# Designing against a CoA hydrolase: what one helical face asks of a minibinder

The target is 3-hydroxyisobutyryl-CoA hydrolase from Euteleostomi, the bony vertebrates. The enzyme takes part in valine breakdown, and the chain used here may be only one of its domains. The binder is a minibinder of 78 residues, built mainly from three helices. Every structure and every outcome below was computed, not measured, so nothing here shows that a design binds in the laboratory.

Target sequence: MSLYGARWRHAGTRQCSTAFMTLSRMSPTSLKITHQQLEAGAALSLREVLVMEYRLSQACMRGHDFYEGVRAVLVDKDQSPRWSPPTLEEVTQQSVDQCFSSLGEKDLTF

Starting binder sequence: SRAAMLEQLKRGLPFLFDEPESLEELIENLQGFFDFMLDTLREQAAATDDEDELREIRERIRRAQGFRRALERALAQQ

The two are predicted to dock like this:
Amino acid sequence: MSLYGARWRHAGTRQCSTAFMTLSRMSPTSLKITHQQLEAGAALSLREVLVMEYRLSQACMRGHDFYEGVRAVLVDKDQSPRWSPPTLEEVTQQSVDQCFSSLGEKDLTF
Amino acid sequence: SRAAMLEQLKRGLPFLFDEPESLEELIENLQGFFDFMLDTLREQAAATDDEDELREIRERIRRAQGFRRALERALAQQ
């Protein structure tokens, strides 16, 4: 896809990460993803961090828990999100690693 | 444990735990994110001729539009 808007998408990616954490911070999957983000980011340059965060925003868009967080808190307001999976023990490392995988030609470029 | 991991993350990535100043600000930020998501999905749909990929992208667009409308209603109630 087009490279235009890549810089604008960097700003949107940061807003996405903040909103995602606000709404789904109790999600077992999001906690493990964010923990891995912290560990990986310690050794990354700014550009590499932005590439990583863009990948995470795209994984968020394909996942369940972000939308469930929005539903439970803002739409239905039942404050009872049903996370998938519901426990930390059920979150596989494979599913977490997949969120960090290259998007190929769709990856953020500069 | 979940609580321990959350505390560890708050120390390492504190900017992700800055709460919006109001519910209205949270909703407006999410509207911006859903608009960003919709723009991204529309670009991806325009870039592919894979029928399976197009079908998935269109389903994601419909879901995002539904949430966008629900956020408009939530904001109007503020």

The site is mostly helical. Its greasy part includes the target's Trp8, Cys16, Met21, Leu31, Phe66, Tyr67, Val70 and Leu74. Around this lie positive charges: Arg9, Arg25, Arg62 and Lys106.

In the starting model, the binder's helix 1 lay along Met26, Leu31 and His35, with Arg2 hydrogen-bonded to the backbone of Met26. Helix 2 supplied the centre of the interface, with Phe33, Phe34 and Phe36 among its contacts. Helix 3 added Phe67 and Leu71. Glu19, Glu43 and Glu53 formed salt bridges with the target's Arg25, Arg9 and Lys106.

Each round made one or two swaps in the template, the best design so far, and compared the result with it.

## 1. F34Y + D39A

Both swaps were in helix 2, and together they left the design far inferior by the score. In the template, Phe34 sat against the target's Phe66 and Tyr67, while Asp39 only grazed Trp8. The model could not place the variant reliably, so its new contacts are unknown. Tyrosine keeps the aromatic ring but adds a hydroxyl, and that polar group may have suited the greasy surroundings poorly. The share owed to D39A cannot be separated out. The starting design remained the template.

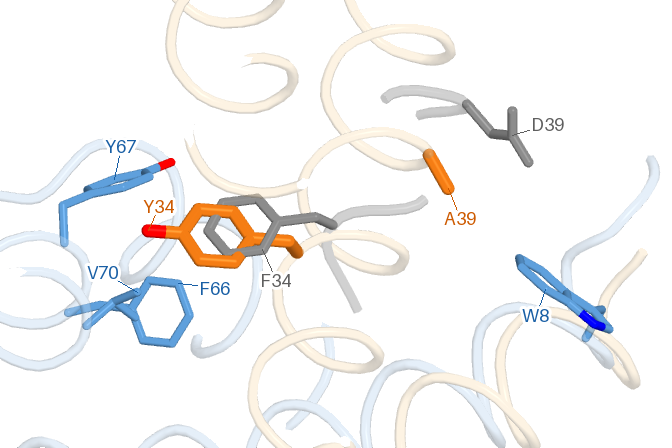
F34Y + D39A, with the variant laid onto the earlier pose and the target's Trp8, Phe66, Tyr67 and Val70 drawn. Each close-up shows one of several predicted models, with close polar atoms joined by dashes; a bond that most other predictions lack is treated as absent in the text.

## 2. I27F + A74Y

This pair put an aromatic ring on helix 2 and another on helix 3, and by the score the result was inferior. Ile27 had rested on the target's Leu74, and Ala74 had lightly touched the same residue. No dependable placement came back for the variant. Both new side chains are much larger than the old ones, so crowding around Leu74 is a plausible cause, though the two swaps were never tried apart. The template was unchanged.

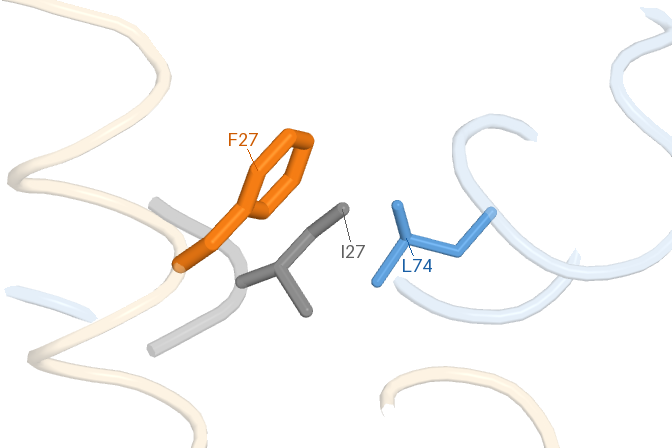
I27F in close-up, with the target's Leu74 drawn.

## 3. F34L + E43F

Here Phe34 lost its ring and Glu43 lost its charge, both on helix 2. The score put the variant far below the template. Before the change, Phe34 packed against the target's Phe66 and Tyr67, and Glu43 formed a salt bridge with Arg9. The variant's own contacts could not be modelled with confidence. Phenylalanine cannot pair with arginine as glutamate does, so losing that charge probably hurt, but F34L may have cost just as much. The starting design stayed in place.

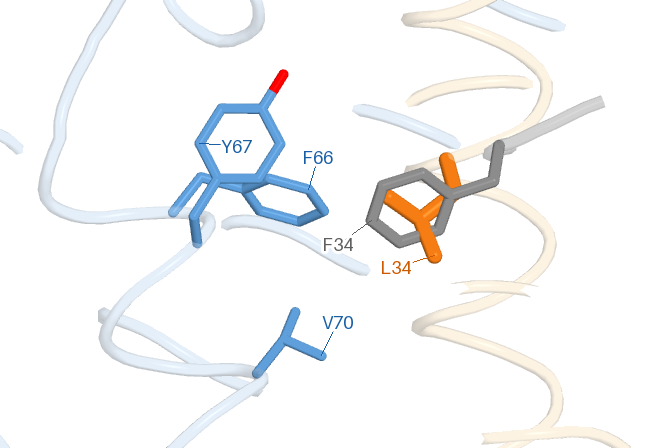
F34L, with the variant laid onto the earlier pose and the target's Phe66, Tyr67 and Val70 drawn.

## 4. F33Y

A single swap on helix 2 added one hydroxyl to Phe33, and the design came out inferior by the score. Phe33 had nestled among the target's Cys16, Cys60 and Phe66. Where Tyr33 would sit is uncertain, because the predicted pose was not reliable. Tyrosine is slightly larger as well as more polar, and this pocket may have had little room for the addition. The template did not change.

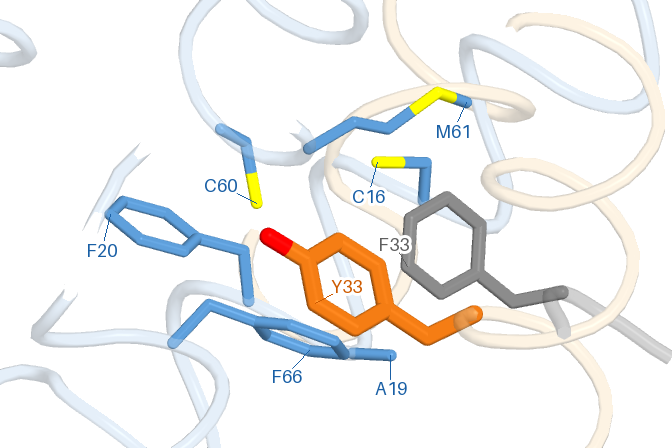
F33Y, with the variant laid onto the earlier pose and the target's Cys16, Ala19, Phe20, Cys60, Met61 and Phe66 drawn.

## 5. F36L

Phe36, also on helix 2, became leucine, and the variant was inferior by the score. The phenylalanine had packed against the target's Trp8, Gly12 and Tyr54. Leucine only brushed Gly12, and the whole binder shifted in the model. Leucine is greasy too, so the likely loss is the size and flat aromatic face of the ring, which suited neighbours such as Trp8 and Tyr54. The design went back to Phe36.

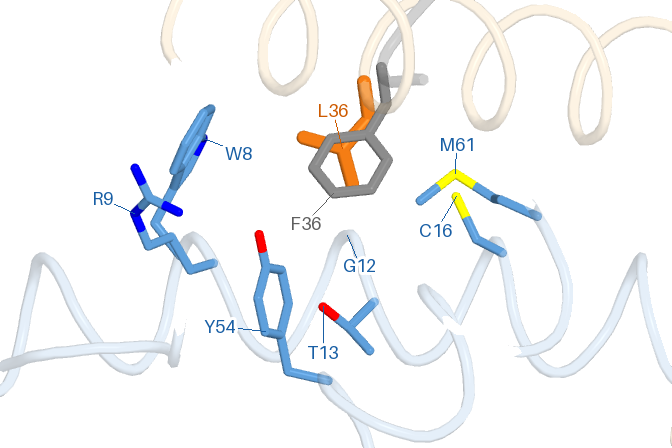
F36L in close-up, with the target's Trp8, Arg9, Gly12, Thr13, Cys16, Tyr54 and Met61 drawn.

## 6. R2I + F36E

One swap fell at the start of helix 1 and the other in helix 2. Together they were inferior to the template by the score. Arg2 had made a hydrogen bond to the backbone of the target's Met26 and packed on Met26 and Leu31; Ile2 kept no lasting contact. Glu36 likewise held none of the Trp8, Gly12 and Tyr54 contacts made by Phe36. A charged side chain is probably a poor stand-in for an aromatic one here, but the round does not show which swap cost more. Neither was kept.

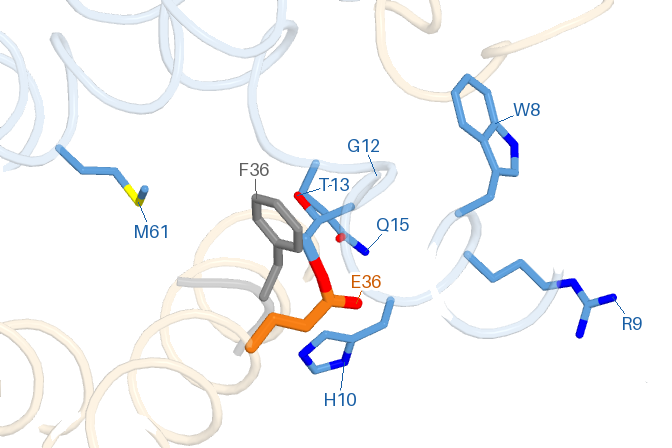
F36E in close-up, with the target's Trp8, Arg9, His10, Gly12, Thr13, Gln15 and Met61 drawn.

## 7. F36R

Position 36 was changed alone again, this time to arginine, and the score again rated the variant inferior. The contacts at stake were those of Phe36 with the target's Trp8, Gly12 and Tyr54. Arginine's placement could not be trusted. It is long enough to reach widely, but its charge probably sits badly where a greasy ring had been, and the target already has Arg9 nearby. The template still carried Phe36.

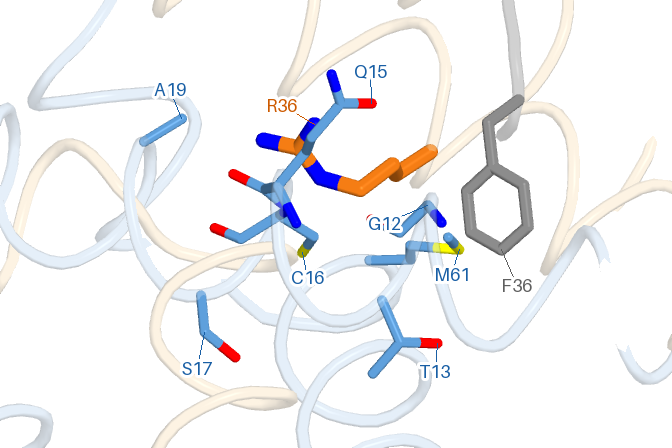
F36R, with the variant laid onto the earlier pose and the target's Gly12, Thr13, Gln15, Cys16, Ser17, Ala19 and Met61 drawn.

## 8. L30V + A74I

Leu30 on helix 2 was trimmed to valine while Ala74 on helix 3 grew to isoleucine, and the pair was superior by the score. Leu30 had packed on the target's Leu23 and Phe66. Val30 touched those two only lightly, along with Ala19, Val70 and Leu74. Ile74 lightly met Leu74, Val75 and Lys77. Elsewhere, the binder's Pro20 now packed on Thr22 and Leu26 on Leu23, while Gln77 lost its hydrogen bond to Lys77. Both new side chains are greasy, which fits this surface, but the contacts do not settle which one helped. Both swaps entered the template.

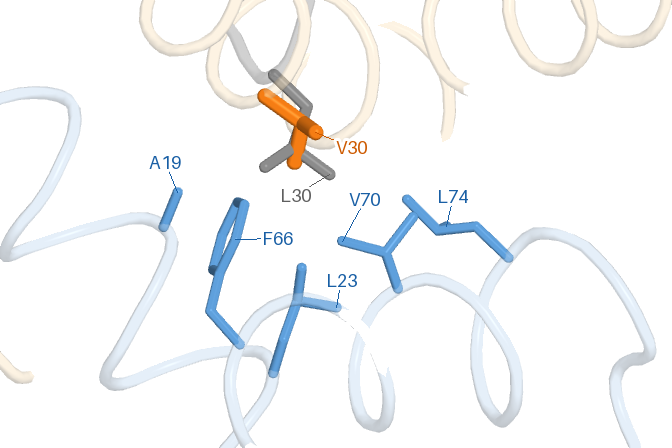
L30V in close-up, with the target's Ala19, Leu23, Phe66, Val70 and Leu74 drawn.

## 9. R2I + F34Y

This round joined two swaps already seen in other pairs, now on the new template, and the result was far inferior by the score. Arg2 had packed on the target's Met26, Leu31 and Leu88, and Phe34 on Phe66 and Tyr67. The variant had no reliable pose, so what replaced those contacts is unknown. The hydroxyl at position 34 may again have been unwelcome beside Phe66, but the loss of Arg2 is tangled up with it. The template kept both original residues.

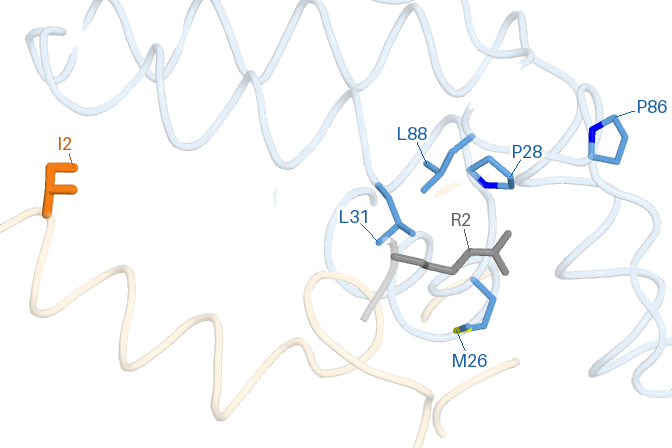
R2I, with the variant laid onto the earlier pose and the target's Met26, Pro28, Leu31, Pro86 and Leu88 drawn.

## 10. L13N + L26A

Leu13, in the loop after helix 1, became asparagine, and Leu26 on helix 2 became alanine. By the score, the pair was inferior. Leu13 had packed on the target's Leu38, whereas Asn13 met Phe66 in a shifted pose. Leu26 had covered Thr22, Leu23 and Leu74; Ala26 held nothing steadily. Contacts from Arg2 and Met5 to Leu31 also went, as did the hydrogen bond from Gln8 to His35. Alanine is probably too small to fill leucine's place, though L13N was not tested separately. The template stood.

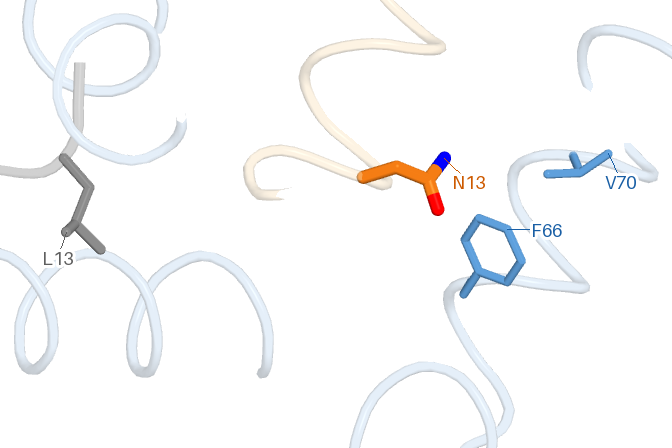
L13N, with the old binder laid onto the new pose and the target's Phe66 and Val70 drawn.

## 11. L26A + F33M

L26A returned, paired this time with methionine at position 33, and the variant was again inferior by the score. Ala26 once more lost the contacts with the target's Thr22, Leu23 and Leu74. Phe33 had packed on Cys16, Cys60, Met61 and Phe66, of which Met33 kept only Phe66. The pose moved, and helix 1 lost its hold on Leu31 and His35. The small alanine is a likely contributor, but the part played by F33M remains open. Neither swap was carried forward.

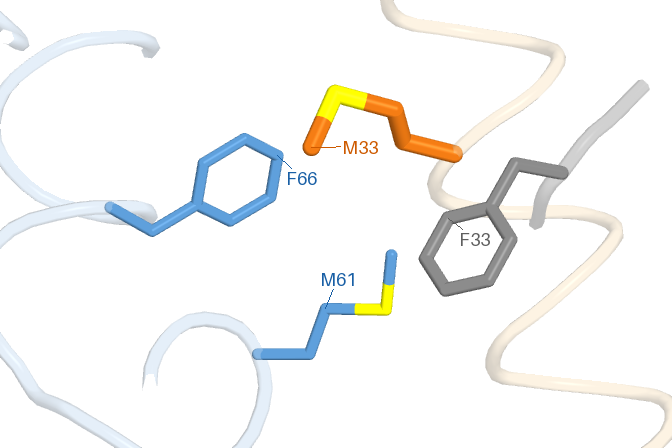
F33M, with the old binder laid onto the new pose and the target's Met61 and Phe66 drawn.

## 12. F33T + F67V

Two phenylalanines were replaced by smaller residues, one on helix 2 and one on helix 3, and the score judged the variant superior. Thr33 kept the target's Cys16 and Phe66 but gave up Cys60 and Met61. Val67 kept Tyr67 and let go of Val70. Phe36 gained Thr13, Leu13 gained Gln37, and the backbone of Phe15 formed a hydrogen bond to Thr18. Against that, Gln8 lost its hydrogen bond to His35, Met37 its contact with Tyr67, and Thr40 its contact with Met61. With losses and gains so mixed, the contacts do not explain the improvement. Both swaps joined the template.

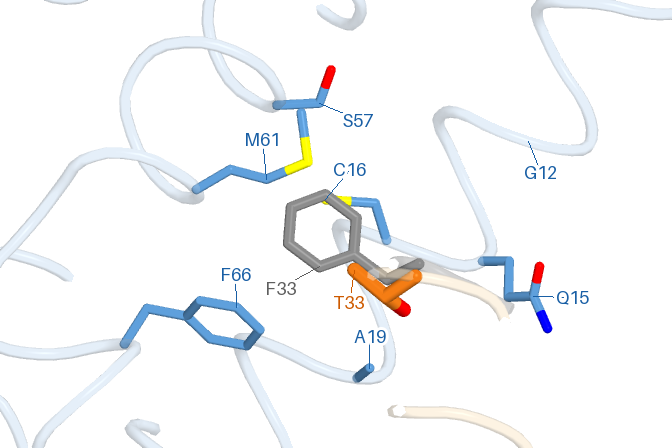
F33T in close-up, with the target's Gly12, Gln15, Cys16, Ala19, Ser57, Met61 and Phe66 drawn.

## 13. Q31I

Gln31 on helix 2 became isoleucine, and this single swap was superior by the score. Neither side chain had any steady contact with the target. The changes appeared elsewhere: Leu41 now packed on the target's Arg62 and Leu71 on Val70, while Arg60 no longer packed on Arg62. Any benefit must therefore be indirect, and the contacts do not reveal how it arose. Ile31 was carried forward.

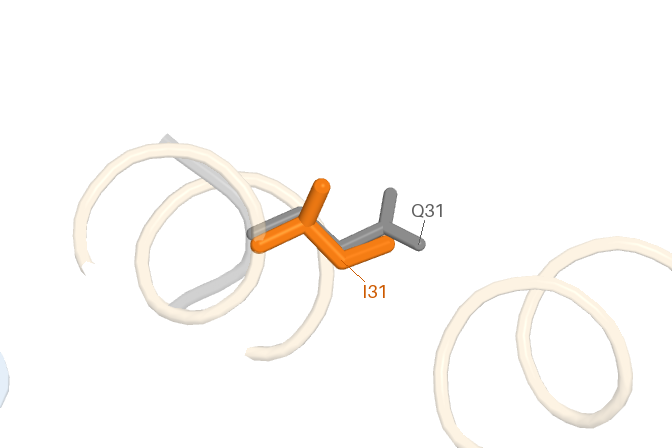
Q31I in close-up, where no target residue is close enough to be drawn.

## 14. L13S + F36K

Serine went into the loop at position 13 and lysine into helix 2 at position 36, leaving the design far inferior by the score. Leu13 had packed on the target's Gln37 and Leu38, and Phe36 on Gly12, Thr13, Tyr54 and Met61. Neither replacement held a steady contact. The pose shifted, and Arg2 lost its hydrogen bond to the backbone of Met26. A new salt bridge from Asp18 to Arg14 did not make up for this. Lysine's charge is probably ill suited to the place of an aromatic ring, though L13S shares the blame to an unknown degree. The template was unchanged.

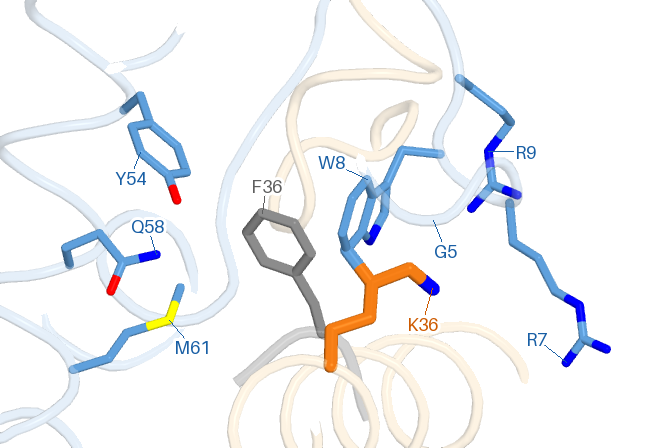
F36K in close-up, with the target's Gly5, Arg7, Trp8, Arg9, Tyr54, Gln58 and Met61 drawn.

## 15. F34M

Position 34 was now tested alone, with methionine, and the variant was far inferior by the score. Phe34 had packed on the target's Phe66, Tyr67 and Val70; Met34 kept only Phe66. Thr33 and Met37 also lost their contacts with Phe66, and Leu6 its contact with Arg25. Arg60 regained Arg62, a small return. Methionine is greasy and fairly large, so the missing aromatic ring is the likeliest reason. Phe34 stayed.

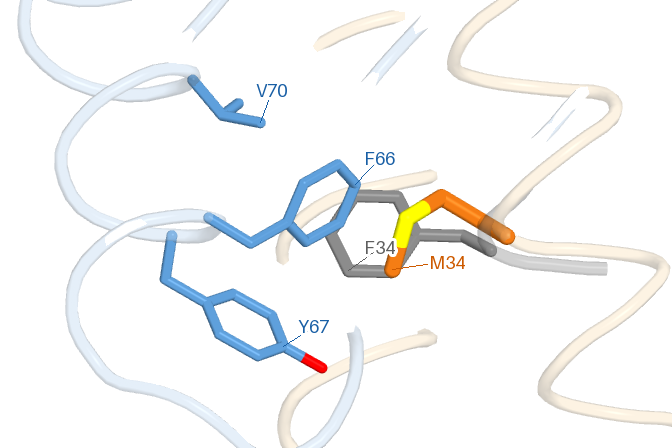
F34M in close-up, with the target's Phe66, Tyr67 and Val70 drawn.

## 16. L13N + Q44E

L13N came back, this time with glutamate replacing Gln44 near the end of helix 2, and the pair was superior by the score. Asn13 still packed on the target's Leu38 but dropped Gln37. Gln44 had packed on Lys106; Glu44 kept that contact and added salt bridges with both Arg62 and Lys106. Arg2 gained Pro28, Leu6 gained Met26, and Glu19 packed on Arg25, while Leu16 and Val30 lost some contacts. A negative charge between two positive ones is a sensible explanation, although L13N was not isolated. Both swaps entered the template.

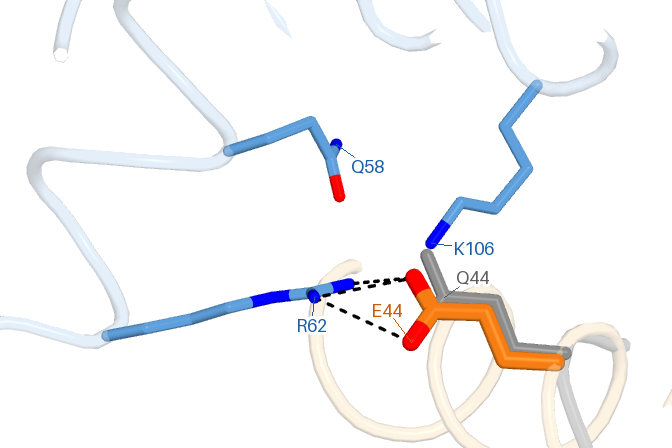
Q44E in close-up, with the target's Gln58, Arg62 and Lys106 drawn.

## The final design

The best design overall was the one from round 16, and it was far superior to the starting binder by the score. It carries L13N, L30V, Q31I, F33T, Q44E, F67V and A74I, and its interface was predicted with confidence.

Final binder sequence: SRAAMLEQLKRGNPFLFDEPESLEELIENVIGTFDFMLDTLREEAAATDDEDELREIRERIRRAQGVRRALERILAQQ

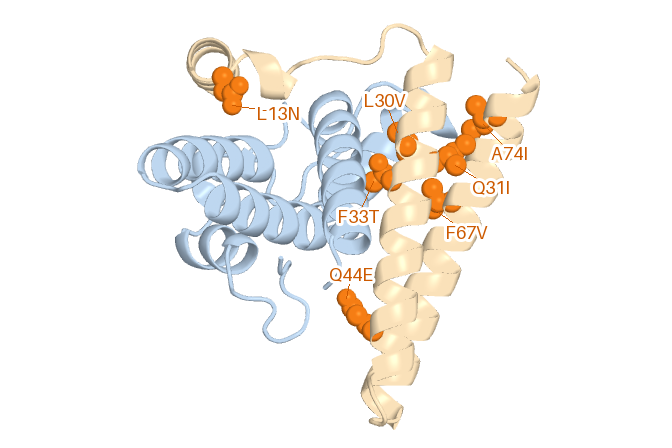
The whole final complex, with the target pale blue, the binder pale orange and the side chains that differ from the start shown as orange spheres.

## What this target wants from a binder

The predictions favor aromatic residues at two positions on helix 2. Phe34 faces the target's Phe66 and Tyr67, and every replacement tried was far inferior, including methionine on its own. Phe36 lies among Trp8, Gly12, Thr13, Tyr54 and Met61. Leucine and arginine each failed there alone, and glutamate and lysine failed in pairs, so charge and the loss of the ring both look worth avoiding.

Not every greasy spot wants a large ring. Position 33, near Cys16 and Phe66, accepted threonine as part of a superior pair, while tyrosine alone was inferior. Valine at positions 30 and 67 and isoleucine at 74 also arrived in superior pairs, so their separate worth is unproven. Leu26 seems worth keeping over Thr22 and Leu74, since alanine lost both times, though never alone.

At the charged edge, the predictions favor negative side chains. Glu44 meets Arg62 and Lys106, Glu43 meets Arg9, and Glu19 meets Arg25. Only the first was gained by a swap, and it came with L13N. Arg2 appears useful for its hydrogen bond to the backbone of Met26, and isoleucine there lost in both of its pairs.

Two lessons stay tentative. Asparagine at position 13 appeared in one inferior pair and one superior one, so its effect may depend on its partner. Ile31 helped without touching the target, a reminder that a residue away from the interface can still matter in the model.